# Side-chain preferences of a nanobody modelled against a PadR regulator

A tyrosine on a surface loop is the most distinctive residue of the site considered here, which otherwise combines small hydrophobic side chains with several arginines and a few acids. The target is a transcription regulator PadR N-terminal domain-containing protein from Actinomycetes, and the binder is a nanobody. All structures and binding effects described below are predictions, and none has been measured.

Target sequence: MTGPTRAVLHVFLSADDVDHYGLAIGAATRLPSGTVHPILARLEGLDWLSSRWEDVDPADAGRPRRRLYRLTESGRTQARAAVAAADERRARLARRPALTPVQP

Starting nanobody: EVQLVESGGGVVQPGGSLRLSCAASGFTFSNNVMYWYRQAAGIERELIARILDASSIYYVDSVKGRFTISRDNSENTMYLQMNSLRAEDTGLYYCAALLLDPSSGRVGLYWGQGTLVTVSS

Predicted starting complex, target first:
Amino acid sequence: MTGPTRAVLHVFLSADDVDHYGLAIGAATRLPSGTVHPILARLEGLDWLSSRWEDVDPADAGRPRRRLYRLTESGRTQARAAVAAADERRARLARRPALTPVQP
Amino acid sequence: EVQLVESGGGVVQPGGSLRLSCAASGFTFSNNVMYWYRQAAGIERELIARILDASSIYYVDSVKGRFTISRDNSENTMYLQMNSLRAEDTGLYYCAALLLDPSSGRVGLYWGQGTLVTVSS
Repeated sequence: MTGPTRAVLHVFLSADDVDHYGLAIGAATRLPSGTVHPILARLEGLDWLSSRWEDVDPADAGRPRRRLYRLTESGRTQARAAVAAADERRARLARRPALTPVQP
Repeated sequence: EVQLVESGGGVVQPGGSLRLSCAASGFTFSNNVMYWYRQAAGIERELIARILDASSIYYVDSVKGRFTISRDNSENTMYLQMNSLRAEDTGLYYCAALLLDPSSGRVGLYWGQGTLVTVSS
């Protein structure tokens, strides 16, 4: 699992009560849209995410409709497992002889 | 450096109103999910409202219809208008933002210091 994919999954796991869109994920992870959108497409292809167009009239909202994403039930289970494994690997590396302080 | 600074807390009588503000800096405020939490003495912090934008707002049932969350992206500020205040609304009110923590590589809530709201006669 790549660092950017790990960060995107953390967004969904940390705020699973919000349907997210690409710009919001980019803002939270500090990743550019060119990095975020391929990750979302891949995760949706794995059925870890599902998506829908938001239910707004673009004329009333003053903007285009956004593509909203959420974890599927399978995706939530898979993302928790994958992130836990990646977090453990990062913690193990931080204990090596040229160590930096462990993150919270 | 990320900073979240709450203000607007105070002492009010039951039925009164207060308007809280959360001034944000050090991150791209627009498009971030922003939260209000509160904590009464001896209780865990509880989510009371969150906002992504005007079409994506959530309130916990106990404040629905009495509290209104909003944001002004040009001023990097989130607001909580609290009306019809009750004694059970007393507590320390925190704003929070969903952000990457570079030291852990995890995304989570980044907290302000809180502003105290006391509802008493």

Residues are numbered sequentially along each chain, without an antibody scheme. In the starting model, Asn31 of CDR1 and Leu52 of CDR2 meet that tyrosine, target Tyr21, while binder Arg50 and Asp53 form salt bridges with target Asp17 and Arg66, respectively. CDR3 lies against the target helices bearing Arg6, His10, Ala28 and Arg90. Each variant is made from, and compared with, the best design so far, called the working design.

## 1. L52F+D53N

L52F+D53N is predicted to weaken binding. Beforehand, binder Leu52 rests against target Tyr21, and binder Asp53 pairs with target Arg66. The variant cannot be placed reliably, so its contacts are unknown. Either the lost charge or the bulkier ring could be responsible.

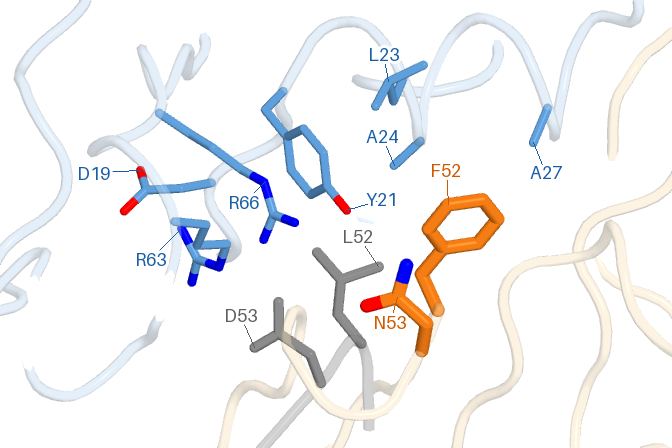
L52F+D53N, with old side chains in gray, new ones in orange and target residues, including Tyr21 and Arg66, in blue. Only one of the repeated predictions is pictured each time, with dashes for its possible hydrogen bonds; the description keeps to bonds found in a majority of the models.

## 2. S56M+P102R

S56M+P102R is predicted to bind better and becomes the working design. Binder Ser56 only grazes target Val18, whereas methionine reaches target Asp19, Tyr21 and Leu68. Binder Ser55 also gains a hydrogen bond to target Glu54. Binder position 102 gives up a backbone hydrogen bond to target Arg90 and lies against target Arg30, despite their shared charge. The added packing may outweigh that repulsion, but neither mutation is tested alone.

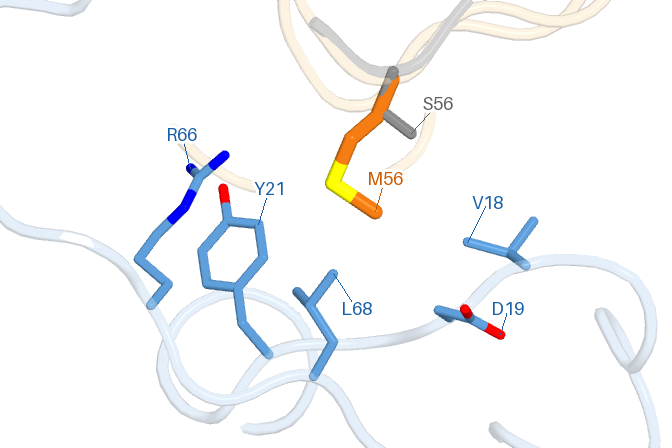
S56M beside target Val18, Asp19, Tyr21 and Leu68.

## 3. G26W+S104Q

G26W+S104Q is less likely to bind, by the model. In the working design, binder Gly26 is at the fringe of target Arg30, and the backbone of binder Ser104 hydrogen-bonds to target Arg6 and Arg90. Both replacements add bulk, but without a dependable model of the variant complex the cause remains open.

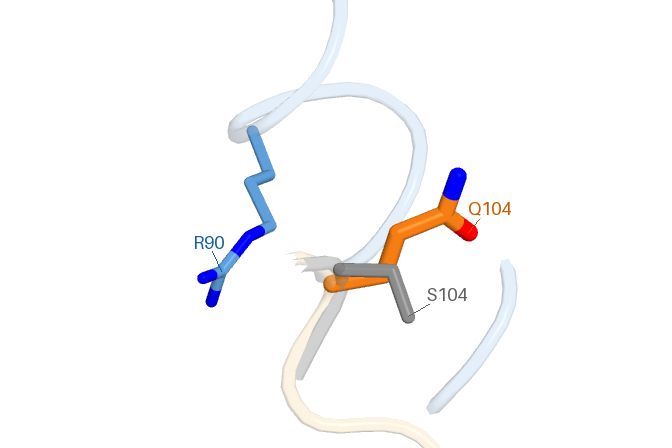
S104Q beside target Arg90.

## 4. M56G+G108P

M56G+G108P is predicted to stabilize the complex and is carried forward. Glycine surrenders the methionine's packing, keeping only faint contact with target Tyr21 and Arg66, while binder position 108, previously free of lasting contacts, now brushes target Ser14.

The nanobody also shifts. Its Leu52 moves from target Ala24 to Leu23, its Ser55 gains a backbone hydrogen bond to target Arg63, and its Leu100 reaches target Arg30. Binder Asn31 leaves target Leu23, and binder Arg50 loses its salt bridge to target Asp17. A more pliable CDR2 or a stiffer CDR3 might favor this new seating.

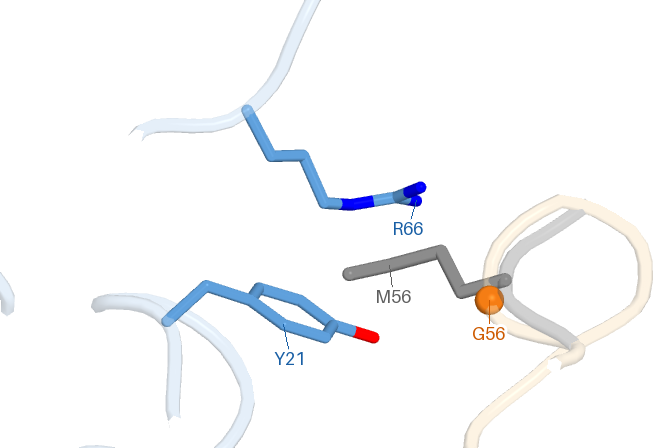
M56G near target Tyr21 and Arg66, with the old binder superposed on the new pose.

## 5. S30R+A54P

S30R+A54P is predicted to be harmful. Binder Ser30 has marginal contact with target Arg30, and the new arginine holds no lasting contact. Binder position 54 has none before or after. The contacts do not explain the loss, although charge repulsion or a proline-strained CDR2 is conceivable.

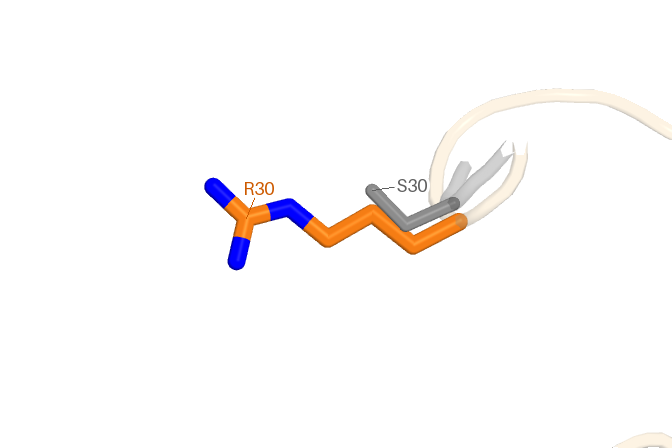
S30R, with no target residue near enough to be drawn.

## 6. G56S+R102E

G56S+R102E is predicted to bind worse. Serine, like glycine, only skims target Tyr21 and Arg66, while glutamate turns the like-charge encounter with target Arg30 into a salt bridge. The contacts alone would suggest a gain. An exposed salt bridge may be worth little here, or the shifted CDR2 may depend on glycine's backbone freedom.

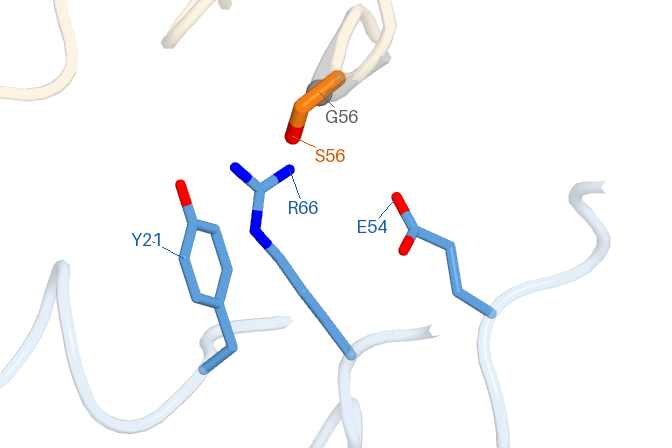
G56S near target Tyr21, Glu54 and Arg66, with the old binder superposed on the new pose.

## 7. R50L+L100D

R50L+L100D is predicted to destabilize the complex severely. Binder Arg50 lies against target Val18 and Tyr21 and hydrogen-bonds to the backbone of target Asp19. Binder Leu100 shares a main-chain hydrogen bond with target Ala28 and covers target Thr29 and Arg30. No trustworthy arrangement emerges for the variant. Burying a carboxylate in place of leucine could be costly, but that effect cannot be separated from the loss of arginine.

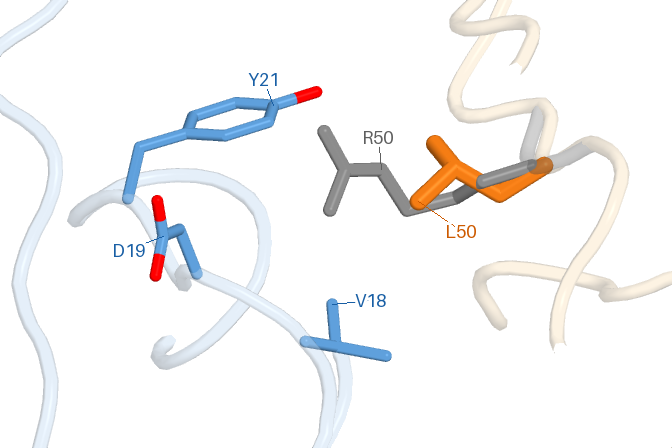
R50L near target Val18, Asp19 and Tyr21, with the variant superposed on the earlier design's pose.

## 8. S104G

S104G is predicted to weaken binding greatly. Glycine retains serine's backbone hydrogen bonds to target Arg6 and Arg90, so no lost contact accounts for the result. One inference is that glycine loosens CDR3, raising the cost of holding the loop in the shape those bonds require.

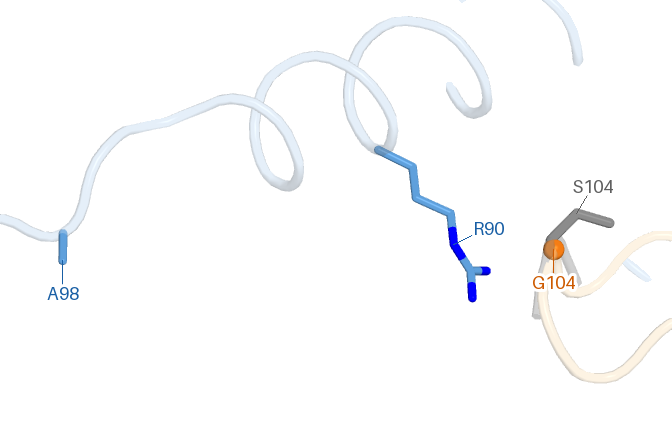
S104G with target Arg90 and Ala98.

## 9. P108L

With P108L, the nanobody is predicted to bind far worse. Both residues make only glancing contact with target Ser14. Elsewhere, binder Ser103 loses its backbone hydrogen bond to target Arg90, although binder Gly105 gains one to target Arg6 and binder Val107 reaches target Thr29. Proline therefore seems to matter through the conformation it imposes on CDR3.

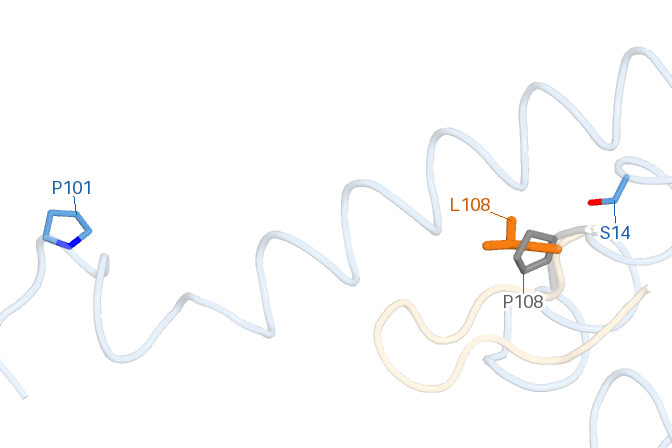
P108L with target Ser14 and Pro101.

## 10. S103E+R106K

S103E+R106K is predicted to destabilize the complex. Binder position 103 keeps its backbone hydrogen bond to target Arg90. Lysine at binder position 106 still leans on target His10 and avoids arginine's close approach to target Arg6, but it touches target Asp87 without the former salt bridge. Arginine's longer reach and broad guanidinium group plausibly suit this acid better.

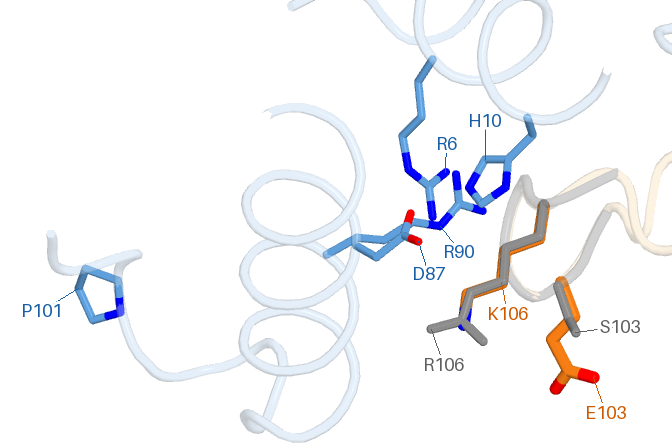
S103E+R106K among target Arg6, His10, Asp87 and Arg90.

## 11. D53R+S55L

By the model, D53R+S55L is less likely to bind. Binder Ser55 hydrogen-bonds through its backbone to target Arg63 and Arg66, and through its hydroxyl to the latter, whereas leucine scarcely meets either. Binder position 53 loses a faint contact with target Leu23. Removing hydrogen bonds and adding positive charge could each be unfavorable near these arginines.

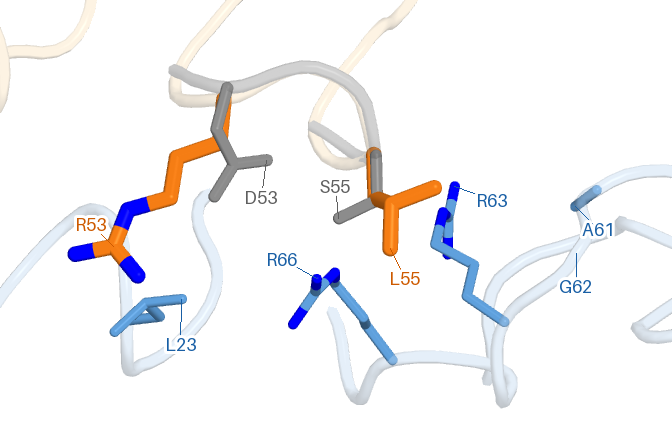
D53R+S55L near target Leu23, Arg63 and Arg66.

## 12. L52I+G56A

L52I+G56A is predicted to be very harmful. Binder Leu52 sits against target Leu23, but isoleucine contacts target Tyr21 and Ala24 instead. Alanine, like glycine, remains at the edge of target Tyr21 and Arg66. Both mutations restrict backbone freedom, which may disturb CDR2, although the contacts hardly explain so large an effect.

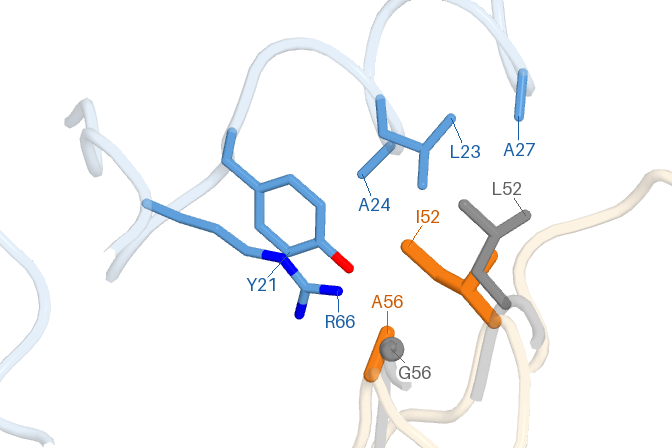
L52I+G56A with target Tyr21, Leu23, Ala24 and Arg66.

## 13. L52V+L100R

L52V+L100R is predicted to weaken binding. The shorter valine touches target Ala24 in place of Leu23. Arginine preserves the main-chain bond to target Ala28 and the contact with Thr29, exchanges target Arg30 for Ala7, and adds a hydrogen bond to the Thr29 backbone. Binder Val33 also reaches target Ala28. These additions apparently fail to offset the lost packing or the extra charge near a basic surface.

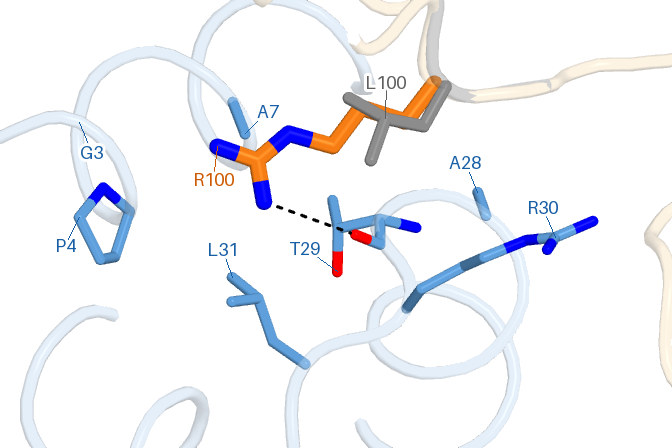
L100R among target Ala7, Ala28, Thr29 and Arg30.

## 14. R50H

R50H is predicted to strengthen binding and joins the working design. Histidine gives up arginine's contact with target Tyr21 and its bond to the target Asp19 backbone, and only brushes target Val18. Meanwhile, binder Leu47 settles against target Asp17 and binder Ser55 against target Arg63. The benefit is probably indirect, with a smaller, largely neutral residue letting its neighbors approach the target.

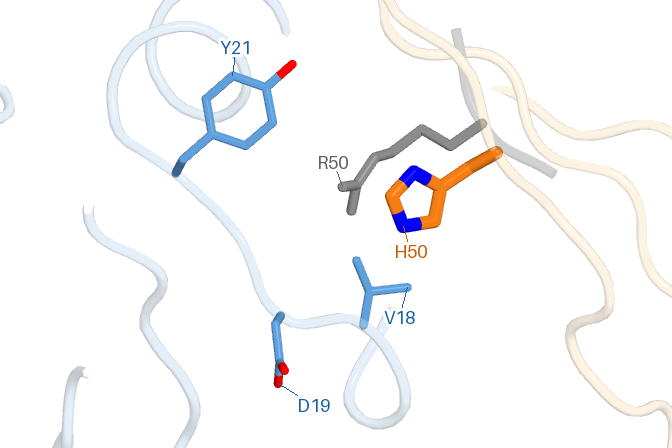
R50H beside target Val18, Asp19 and Tyr21.

## 15. S103D+L109H

S103D+L109H is predicted to bind much worse. Aspartate loses serine's backbone hydrogen bond to target Arg90. Histidine keeps leucine's contact with target Ala15 and also meets target Ser14, bonding to its backbone. However, binder framework residues Tyr37 and Leu47 lose, respectively, a hydrogen bond and a packing contact with target Asp17. Losses in separate parts of the interface may outweigh the local gain.

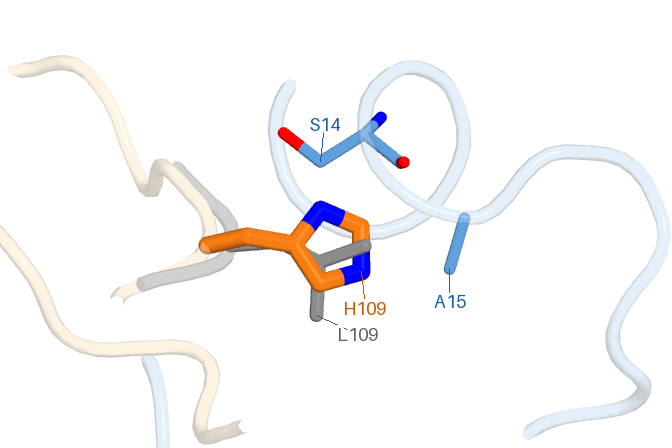
L109H beside target Ser14 and Ala15.

## 16. V33I+L52D

V33I+L52D is predicted to leave binding about unchanged and is not adopted. Isoleucine, like valine, rests on target Ala24. Aspartate replaces leucine's packing against target Tyr21 and Leu23 with a hydrogen bond to that tyrosine and a salt bridge to target Arg66, while binder Ser55 loses its packing against target Arg63. Polar gains appear to balance the packing losses.

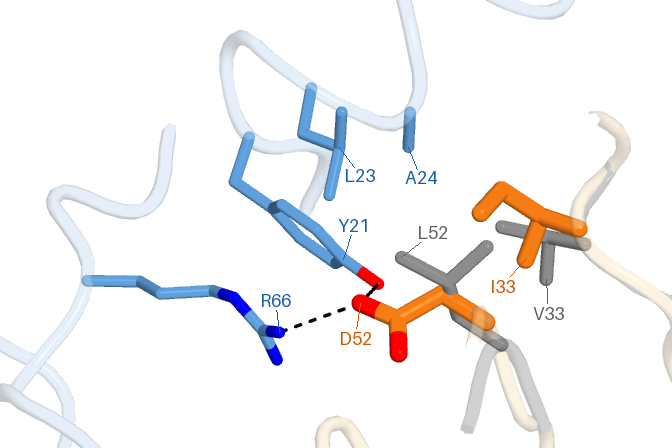
V33I+L52D with target Tyr21, Leu23, Ala24 and Arg66.

## 17. S103E

S103E alone is predicted to be harmless but no improvement, so serine stays. The hydrogen bond to target Arg90 persists, as expected of a bond made by the backbone. This points to R106K as the likelier liability in variant 10, although that variant lacks R50H.

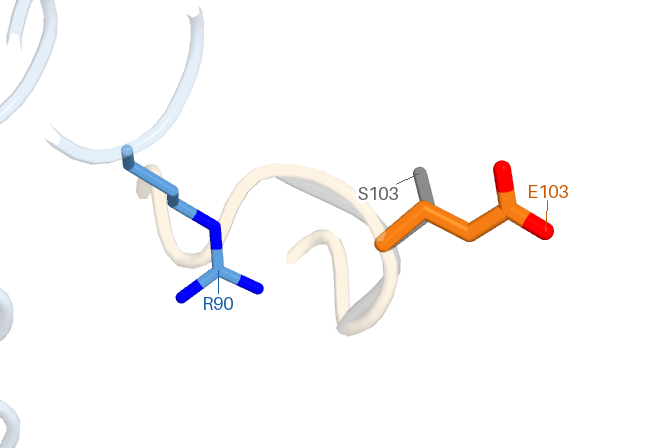
S103E beside target Arg90.

## 18. L100W+L109R

L100W+L109R is predicted to bind about equally well, and the working design stands. Tryptophan reproduces leucine's contacts with target Ala28, Thr29 and Arg30. Arginine stays against target Ala15, bonds to the target Ser14 backbone and forms a salt bridge with target Asp17, which loses its contact with binder Leu47. The new interactions may simply substitute for the old one.

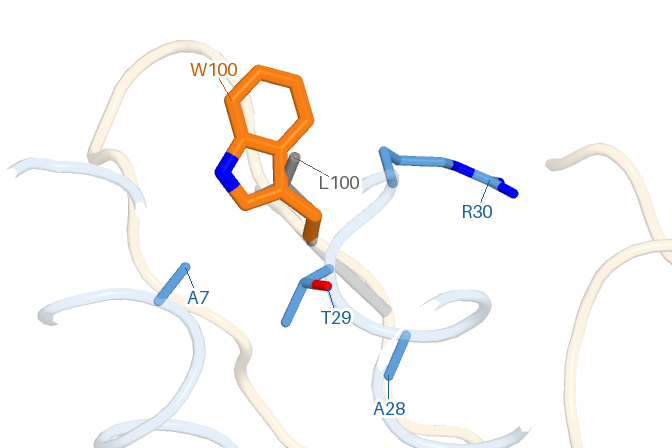
L100W among target Ala7, Ala28, Thr29 and Arg30.

## 19. G105W

G105W is predicted to be roughly neutral and is not retained. Glycine lightly touches target Arg6, Ala7, His10 and Arg90, whereas tryptophan spreads over target Gly3, Pro4, Arg6, Ala7 and Leu31. Binder Asn31, Ile57 and Val107 gain backbone hydrogen bonds to target Arg30, Arg66 and His10, respectively. Against this, binder Leu100 loses its hold on target Ala28 and Thr29, and binder Leu47 leaves target Asp17. Accommodating the ring seems to cost about as much as it yields.

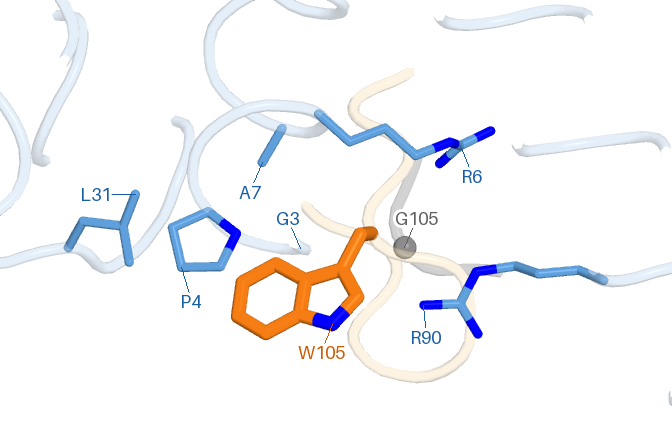
G105W among target Gly3, Pro4, Arg6, Ala7 and Leu31.

## The resulting design and the preferences of the site

The best design overall is variant 14, which differs from the start by R50H+S56G+P102R+G108P. It is predicted to bind far better than the starting nanobody, and its interface is modelled with confidence.

Final nanobody: EVQLVESGGGVVQPGGSLRLSCAASGFTFSNNVMYWYRQAAGIERELIAHILDASGIYYVDSVKGRFTISRDNSENTMYLQMNSLRAEDTGLYYCAALLLDRSSGRVPLYWGQGTLVTVSS

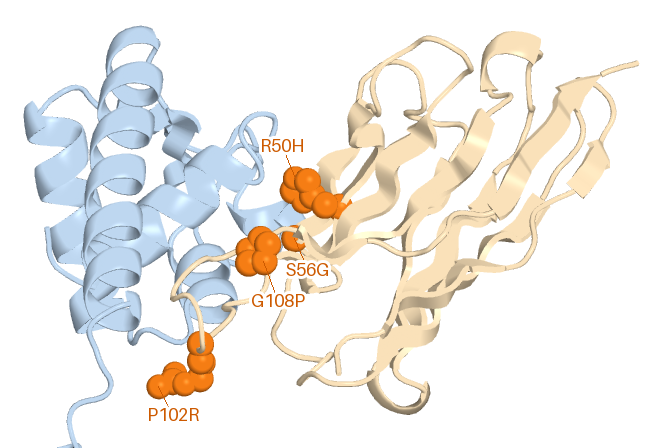
The whole final complex, with the target in pale blue, the binder in pale orange and side chains that differ from the start as orange spheres.

CDR3 carries much of the modelled interface. Its Leu98, Leu100 and Val107 cover the target surface around Ala7, Val11, Ala28 and Thr29, while its backbone from positions 102 to 104 hydrogen-bonds to target Arg90, with Ser104 also reaching target Arg6. The predictions most clearly favor binder Ser104 over glycine and Pro108 over leucine, probably for loop shape. Paired mutations suggest keeping binder Arg106 opposite target Asp87 and a large hydrophobic residue at binder position 100. Glutamate at binder position 103 and tryptophan at 105 are tolerated without predicted gain.

Around target Tyr21, the predictions favor histidine over arginine at binder position 50. Less certainly, they favor binder Gly56, leucine or perhaps aspartate at 52, and the polar Asp53 and Ser55 facing target Arg66 and Arg63. Binder Tyr37 and Leu47 extend the interface to target Asp17.

The changes to avoid, on these predictions, are those likely to loosen CDR3 and, more tentatively, charge at binder position 100, β-branched or aromatic residues at 52, and positive or hydrophobic replacements at 53 and 55. Added salt bridges and larger side chains bring no dependable advantage, and the predictions instead favor residues that appear to keep both loops seated together.